Engineer: The target is a thioesterase from Streptomyces albireticuli: MPRFICAMPLRWSDMDSNGHVNSGAYSTYVEETRIRMFSDLIPSDPQERLTKNFFVFEQTIQFRRPLVYREKPVTVEAWTEDVGAARFVACCEIRDADTVYASSRTLMAGFDSIANRVRRFQESEREVIASFME

The starting design is a minibinder of 94 residues: GKVSIEVFEKGGKKEELIEFDEDVALRVFAKFVTEEELEKVKKNPEEEMLEKVFKKVLKKYKKKFGDEDDDDEDYDFVLEVAFRNYIIIYLASQ

Predicted complex (target, then binder):
């Protein structure tokens, strides 16, 4: 299955005092990528956005190599793993052709924000999520 | 808010970041965990105690939503992650 790929511009304000992309900025890159990857899952009806929501339950980011400021965007590659009836793992690599700077695993689950409960995915949602599965 | 846990290797280099949303953990379990259960975990935060408390809380959660016969591994796994993160929040507040 092909990975989702997007370009992620670096911001000067993303750098820490050592000139490296700070840990919080990696979280931002991962979040932005996930939103783009799953844009087709966002309901147009505001009520459905609440009852047919997705929540991040936990995210782990592993730092592999420091990333320094540059004008050329970094690449984010994303895919899904462990796709089930109510949860999946969204995976990212923040990288160049030959270097992985960081990788992430994000536990996502369906959530009904009105009932405050974990919910099962609809068939159409599962199809989109699985289309990125490795 | 977001809870962030930084993990460092020996020598101080940051190895990983673990994040979860405080609100998600609270919304899932705050109404299903009693003060008595939290005190048991506070007094004995070993894995065996956490598992005992989680299984009781999970049963209450499933009863609330009519899912008592649902043994879906995905469902239980997500709830256990939320439970453990709720316990982290609770213990940090003590």

Where do they meet?

Analyst: All structures and changes in binding here are predictions, not measurements. The binder's second strand pairs with the target's strand at Gln59, Ile61 and Phe63. Its first and fourth helices cover a hydrophobic patch formed by target Phe55, Phe57, Leu107, Ala109, Phe111 and Val118. Binder aspartates form salt bridges with target Arg87, Arg117 and Arg120.

Engineer: With that design as the current lead, what does p.Glu6Arg/p.Val28Thr/p.Ala82Ser do?

Analyst: It gives a large predicted loss, with no reliable bound structure. Binder Val28 and Ala82 originally rest on target Phe57, while binder Glu6 hardly reaches the target. Hydroxyl groups may suit that aromatic surface poorly, though these edits cannot be separated.

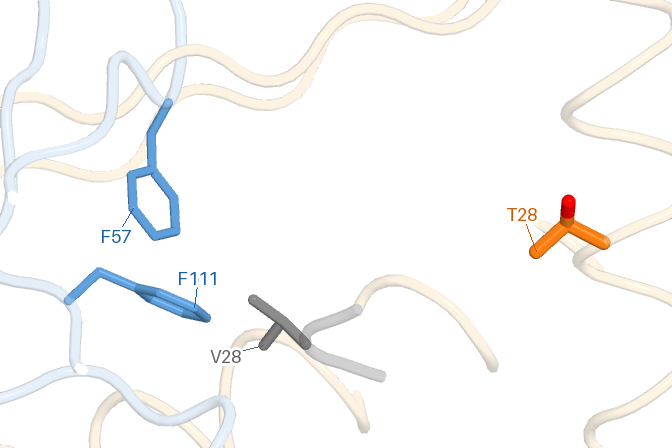
Binder p.Val28Thr, overlaid on the earlier pose near Phe57 and Phe111, with the old side chain gray, the new one orange and these target residues blue. Each close-up shows one of several predicted models, with close polar atoms joined by dashes; a bond that most other predictions lack is treated as absent in the text.

Engineer: And p.Leu17Glu/p.Asp74Lys/p.Val81Ile?

Analyst: The predicted loss is large, and the binder's placement is uncertain. Binder Leu17 normally lies against target Ile61 and Phe63, and binder Asp74 pairs with target Arg87. Burying a charge at one site and reversing a charge at the other could both hurt.

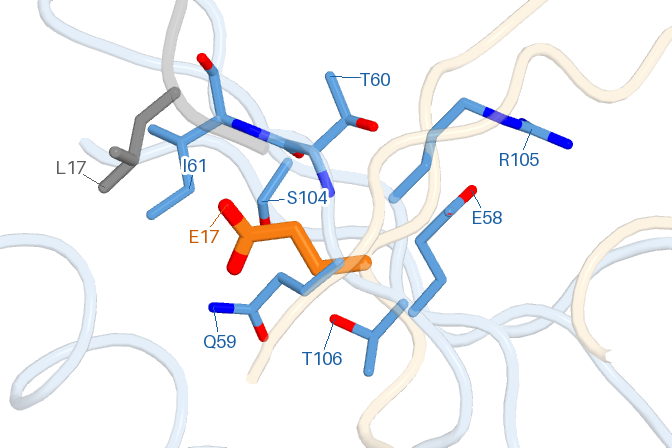
Binder p.Leu17Glu, overlaid on the earlier pose near target Glu58, Gln59, Thr60 and Ile61.

Engineer: How does p.Arg27Ser/p.Asp70Tyr/p.Val81His fare?

Analyst: This candidate shows a large predicted loss. Binder His81 gains a hydrogen bond to target Glu58, but binder Tyr70, in a loop, only leans on target Arg120, where aspartate makes a salt bridge. Binder Val28 also leaves target Phe57. The new contacts apparently do not compensate.

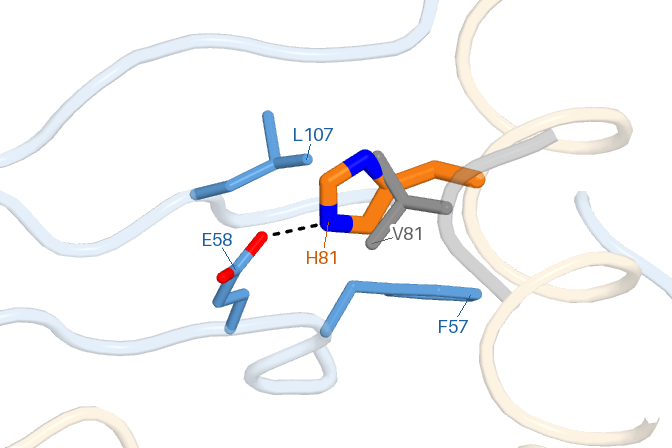
Binder p.Val81His beside target Phe57, Glu58 and Leu107.

Engineer: What about p.Leu17Ser/p.Val24Ile/p.Phe65Pro?

Analyst: A large loss is predicted, without a dependable pose. Serine offers little to cover target Ile61 and Phe63, and proline may disturb the binder's third helix where phenylalanine meets target Arg117.

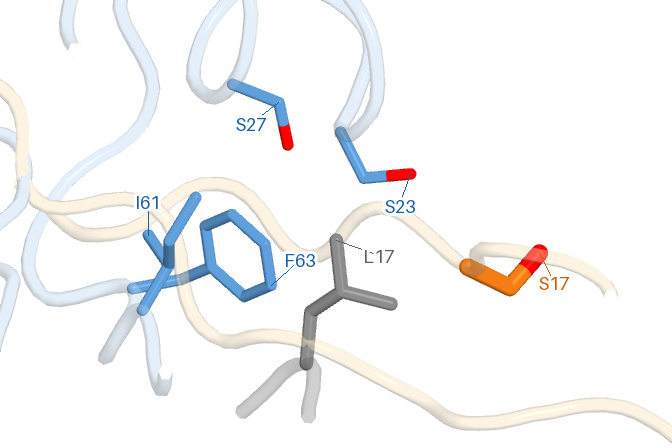
Binder p.Leu17Ser, overlaid on the earlier pose near target Ile61 and Phe63.

Engineer: What comes of p.Lys14Asn/p.Arg27Met/p.Asn85Lys?

Analyst: A large predicted loss, and no clear binding position. In the current lead, Lys14 hydrogen-bonds to target Ser23 and Asn85 to target Glu58. Changing their lengths may spoil those bonds, even though lysine's charge should suit glutamate.

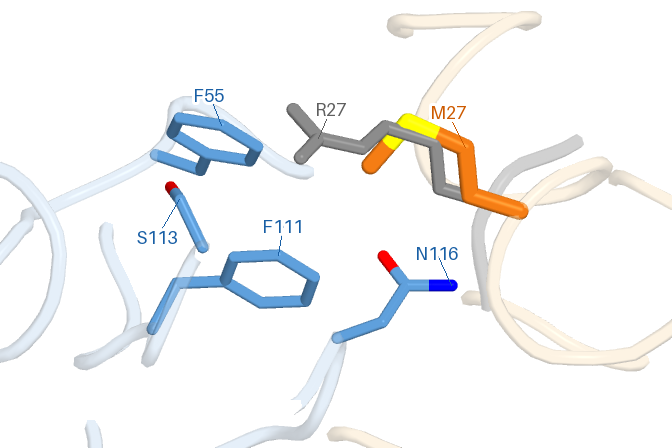
Binder p.Arg27Met near target Phe55, Phe111, Ser113 and Asn116.

Engineer: And p.Glu16Asp/p.Phe65Tyr/p.Val78Leu?

Analyst: That brings a predicted loss. Binder Leu78 reaches more of the hydrophobic patch, but the shorter Asp16 withdraws from target Thr60 and Gln62. Binder Tyr61 and Tyr75 also lose their hydrogen bonds to target Val118 and Arg117, respectively. Wider contact at one position need not improve the whole interface.

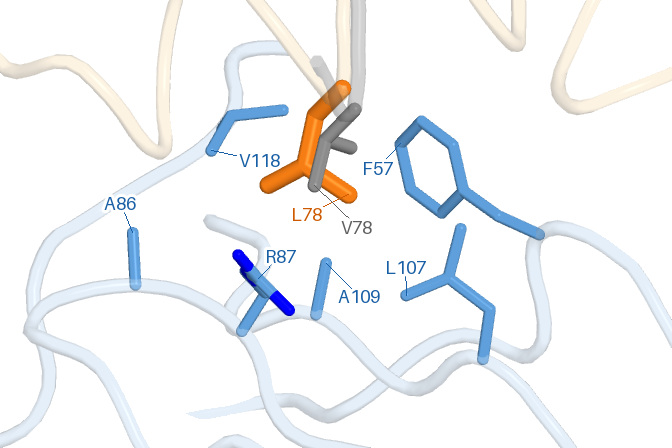
Binder p.Val78Leu among target Phe57, Arg87, Leu107, Ala109 and Val118.

Engineer: How about p.Glu15Leu/p.Arg27Ala/p.Tyr61His?

Analyst: Predicted binding is essentially unchanged, so the current lead stays. Binder position 15 bonds to target Phe63 through its backbone, which leucine preserves, and binder Arg27 is only marginally engaged to begin with. Binder His61 gives up tyrosine's contacts with target Arg117 and Val118, suggesting they are dispensable here.

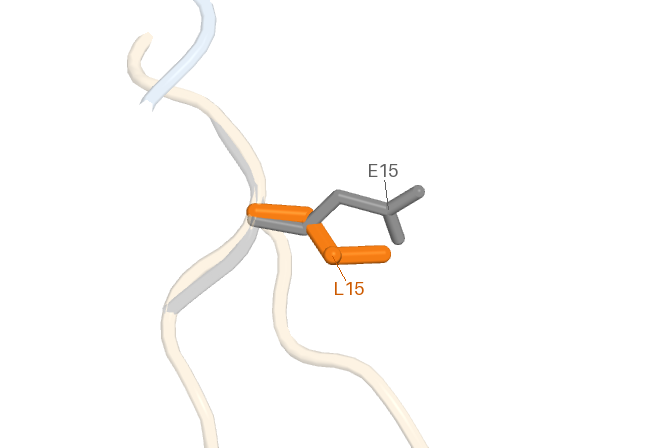
Binder p.Glu15Leu, with no target residue close enough to draw.

Engineer: What does p.Leu17Tyr/p.Val28Glu/p.Phe65Ile give?

Analyst: A large predicted loss, with no trustworthy pose. Glutamate would put a charge where binder Val28 covers target Phe57 and Phe111, and tyrosine may be too bulky beside the paired strands.

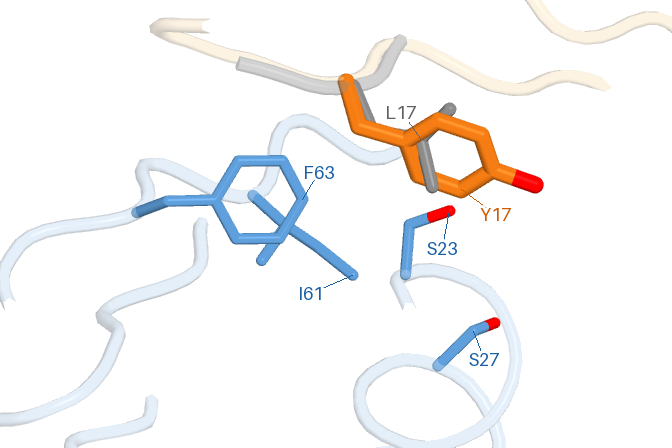
Binder p.Leu17Tyr near target Ser23, Ser27, Ile61 and Phe63.

Engineer: And p.Val24Ile/p.Asp74Leu/p.Leu79Met?

Analyst: The result is a large predicted loss. Binder Ile24 keeps valine's aromatic partners, but Leu74 cannot form the salt bridge to target Arg87, and binder Met79 only grazes target Val118. Binder Tyr75 also loses its hydrogen bond to target Arg117, so the damage seems to center on the fourth helix.

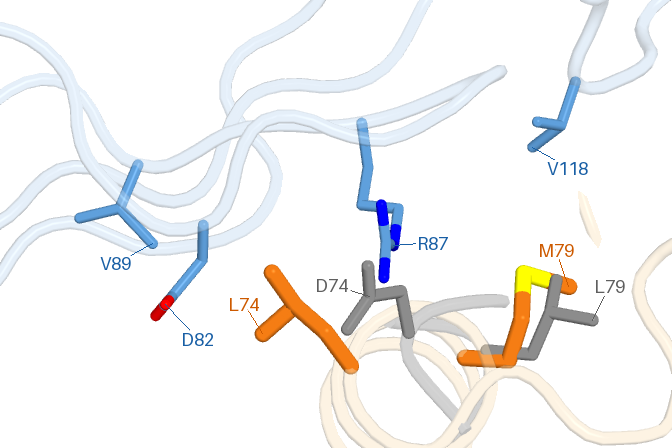
Binder p.Asp74Leu/p.Leu79Met near target Arg87 and Val118, with the old binder overlaid on the new pose.

Engineer: How does p.Phe65Tyr/p.Asp74Gln/p.Ala82Pro compare?

Analyst: It shows a large predicted loss and cannot be placed reliably. Glutamine removes the charge facing target Arg87, and proline probably distorts the fourth helix where binder Ala82 meets target Phe57.

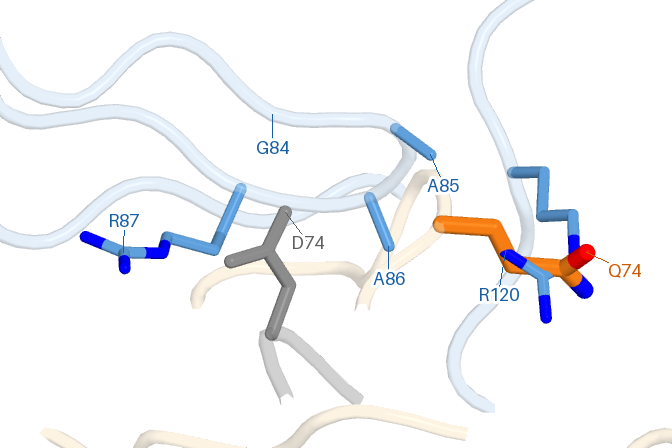
Binder p.Asp74Gln, overlaid on the earlier pose near target Gly84, Ala85, Ala86 and Arg87.

Engineer: What happens with p.Ile18Tyr/p.Glu19Tyr/p.Asp67Gln?

Analyst: It incurs a large predicted loss. Binder Tyr18 adds a hydrogen bond to target Glu58. Binder Tyr19 keeps the backbone pairing but drops glutamate's side-chain bonds to target Ser27 and Gln59, a plausible cost. Target Arg117 also loses both its salt bridge with binder Asp67 and its hydrogen bond with binder Tyr75.

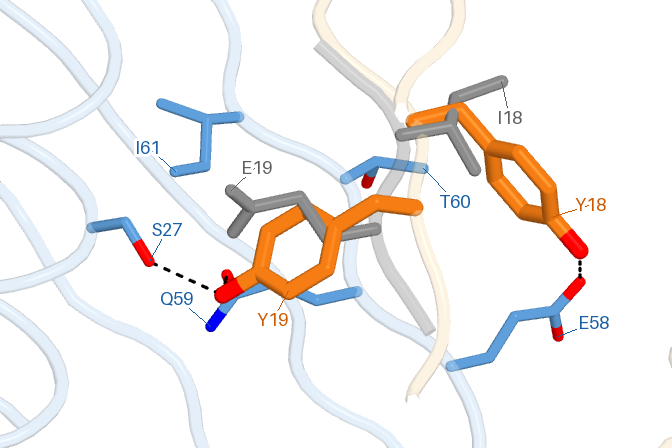
Binder p.Ile18Tyr/p.Glu19Tyr beside target Ser27, Glu58, Gln59 and Thr60.

Engineer: What about p.Leu17Val/p.Asp67His/p.Tyr75Met?

Analyst: It yields a predicted gain, and all three edits enter the current lead. Binder Val17, a good strand former, retains leucine's contacts. Binder Met75 trades the hydrogen bond to target Arg117 for packing that extends from target Val118 to Ala86, Arg119 and Arg120. That flexible fit may outweigh the salt bridge lost at binder position 67, but no edit is isolated.

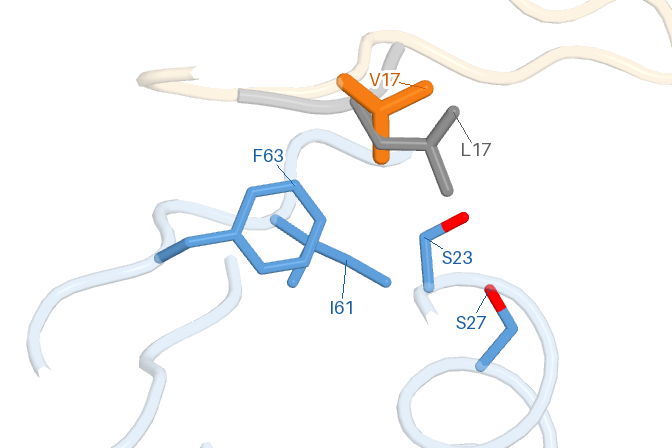
Binder p.Leu17Val near target Ser23, Ser27, Ile61 and Phe63.

Engineer: From there, what does p.Glu19Gly/p.His67Gly/p.Val81Leu do?

Analyst: It produces a large predicted loss and an unresolved pose. Glycine at binder position 19 removes the side chain that bonds to target Ser27 and Gln59, and may loosen the pairing strand.

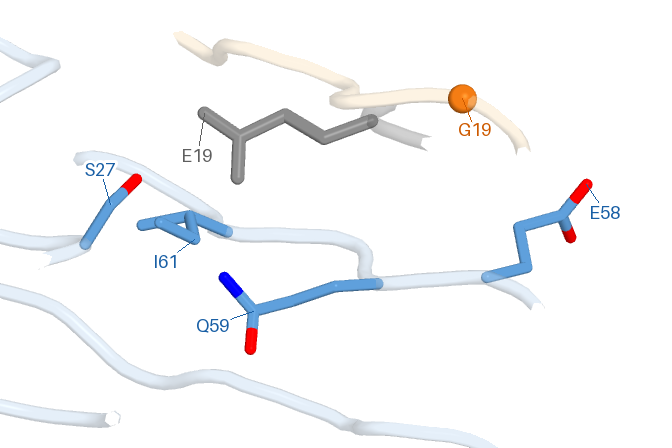
Binder p.Glu19Gly, overlaid on the earlier pose near target Ser27 and Gln59.

Engineer: And p.Lys14Gln/p.Phe20Tyr/p.Phe65Met?

Analyst: A large loss is predicted. The first two edits change little locally, but binder Met65 only brushes target Arg117, whereas phenylalanine's ring lies against it. Binder Val17 and Val28 also lose packing against target Ile61 and Phe57, respectively, suggesting wider loosening.

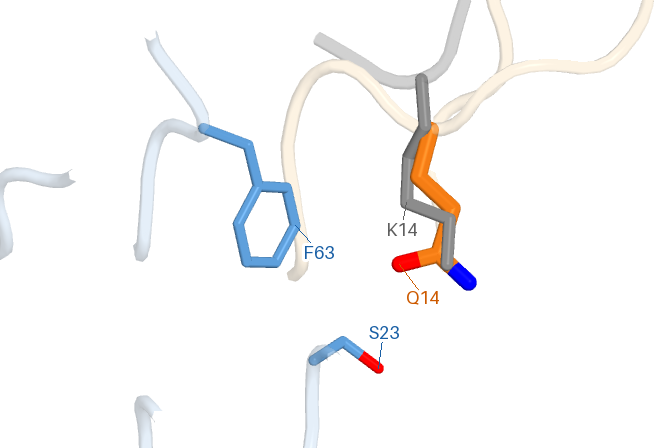
Binder p.Lys14Gln near target Ser23 and Phe63.

Engineer: How does p.Glu15Phe/p.Val17Tyr/p.Phe65Ile fare?

Analyst: The predicted loss is large. Strand pairing survives and binder Tyr17 reaches target Ser23, yet binder Glu16 leaves target Gln62 and binder Val28 leaves target Phe57. Added bulk may shift the binder, but the contacts explain the size of the loss poorly.

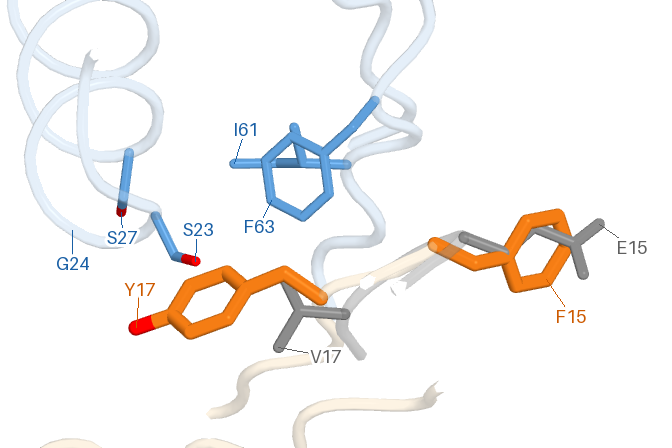
Binder p.Glu15Phe/p.Val17Tyr near target Ser23, Ile61 and Phe63.

Engineer: What comes of p.Glu16Arg/p.Phe65His/p.Asp74Glu?

Analyst: A predicted gain, making this candidate the current lead. Binder Arg16 and His65 keep their predecessors' contacts. The longer Glu74 gives up the salt bridge to target Arg87 but hydrogen-bonds to the backbone of target Ala86 as well as Ala85. That reach may help, as may added packing by binder Tyr61 and Leu79, though the credit belongs to the set.

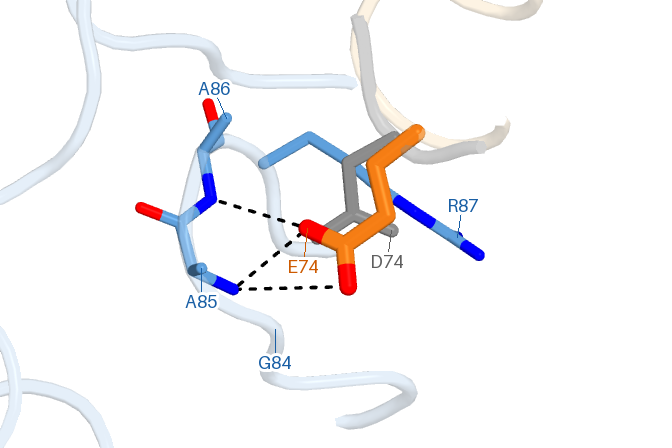
Binder p.Asp74Glu beside target Gly84, Ala85, Ala86 and Arg87.

Engineer: And p.Lys2Tyr/p.His65Trp/p.Asn85Arg?

Analyst: That gives a large predicted loss. Binder Arg85 forms a salt bridge with target Glu58, but binder Lys2's hydrogen bond to target Ser27 is gone. Binder Trp65 stays on target Arg117 while binder Tyr61 leaves it, perhaps crowded out by the larger ring.

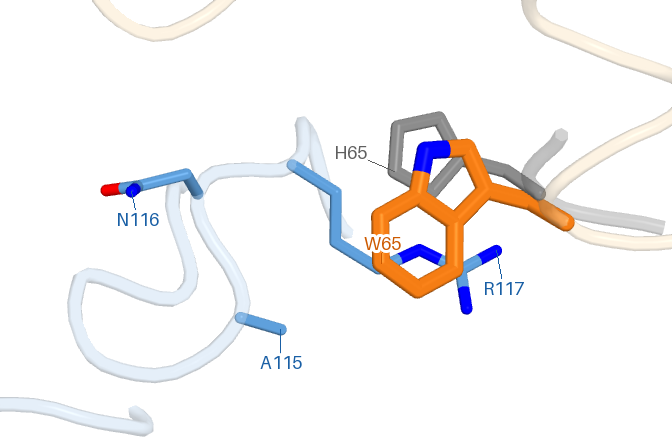
Binder p.His65Trp near target Ala115, Asn116 and Arg117.

Engineer: What does p.Arg16Val/p.His67Leu/p.Glu74Asp give?

Analyst: A predicted loss. Binder Asp74 regains the salt bridge and keeps both bonds to the target backbone, so those do not require glutamate. The cost may lie instead with the binder's short Val16, which scarcely reaches target Thr60 and Gln62, or with packing lost at target Ile61 and Phe111.

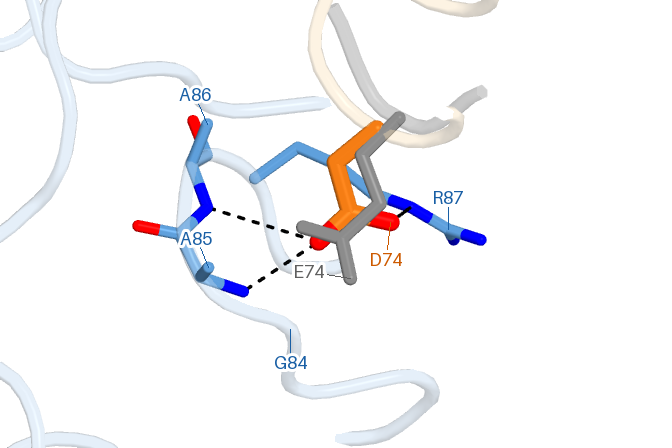
Binder p.Glu74Asp beside target Gly84, Ala85, Ala86 and Arg87.

Engineer: Which design is best overall?

Analyst: The one carrying p.Glu16Arg/p.Leu17Val/p.Phe65His/p.Asp67His/p.Asp74Glu/p.Tyr75Met, with a large predicted gain over the start and a confidently modelled interface: GKVSIEVFEKGGKKERVIEFDEDVALRVFAKFVTEEELEKVKKNPEEEMLEKVFKKVLKKYKKKHGHEDDDDEEMDFVLEVAFRNYIIIYLASQ

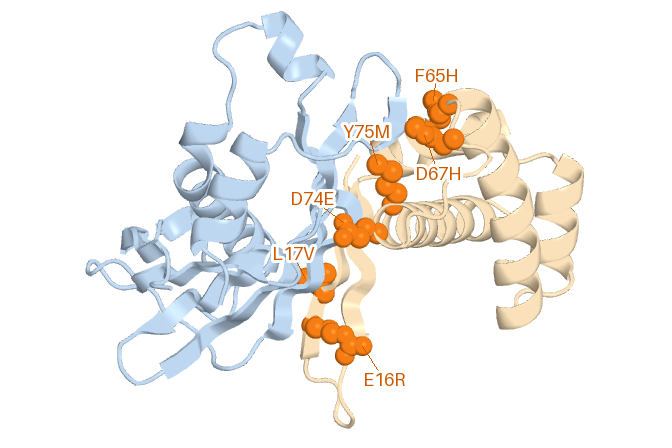
The whole final complex, with the target pale blue, the binder pale orange and side chains that differ from the start as orange spheres.

Engineer: So what does this target want from a binder?

Analyst: The predictions favor a strand paired with target Gln59, Ile61 and Phe63. On the binder, that strand carries a long side chain at 16, valine or leucine at 17 and a hydrogen-bonding glutamate at 19. Over the hydrophobic patch, they favor compact nonpolar binder residues at 24, 28, 78, 81 and 82. Near the target's arginines, they favor an acid at binder position 74, methionine at 75 and histidine or phenylalanine at 65.

Because the edits come in groups, each preference is an inference. The predictions argue against polar or bulky residues at binder position 17, polar ones at 28, proline in the contacting helices, and removing the acid at 19 or 74.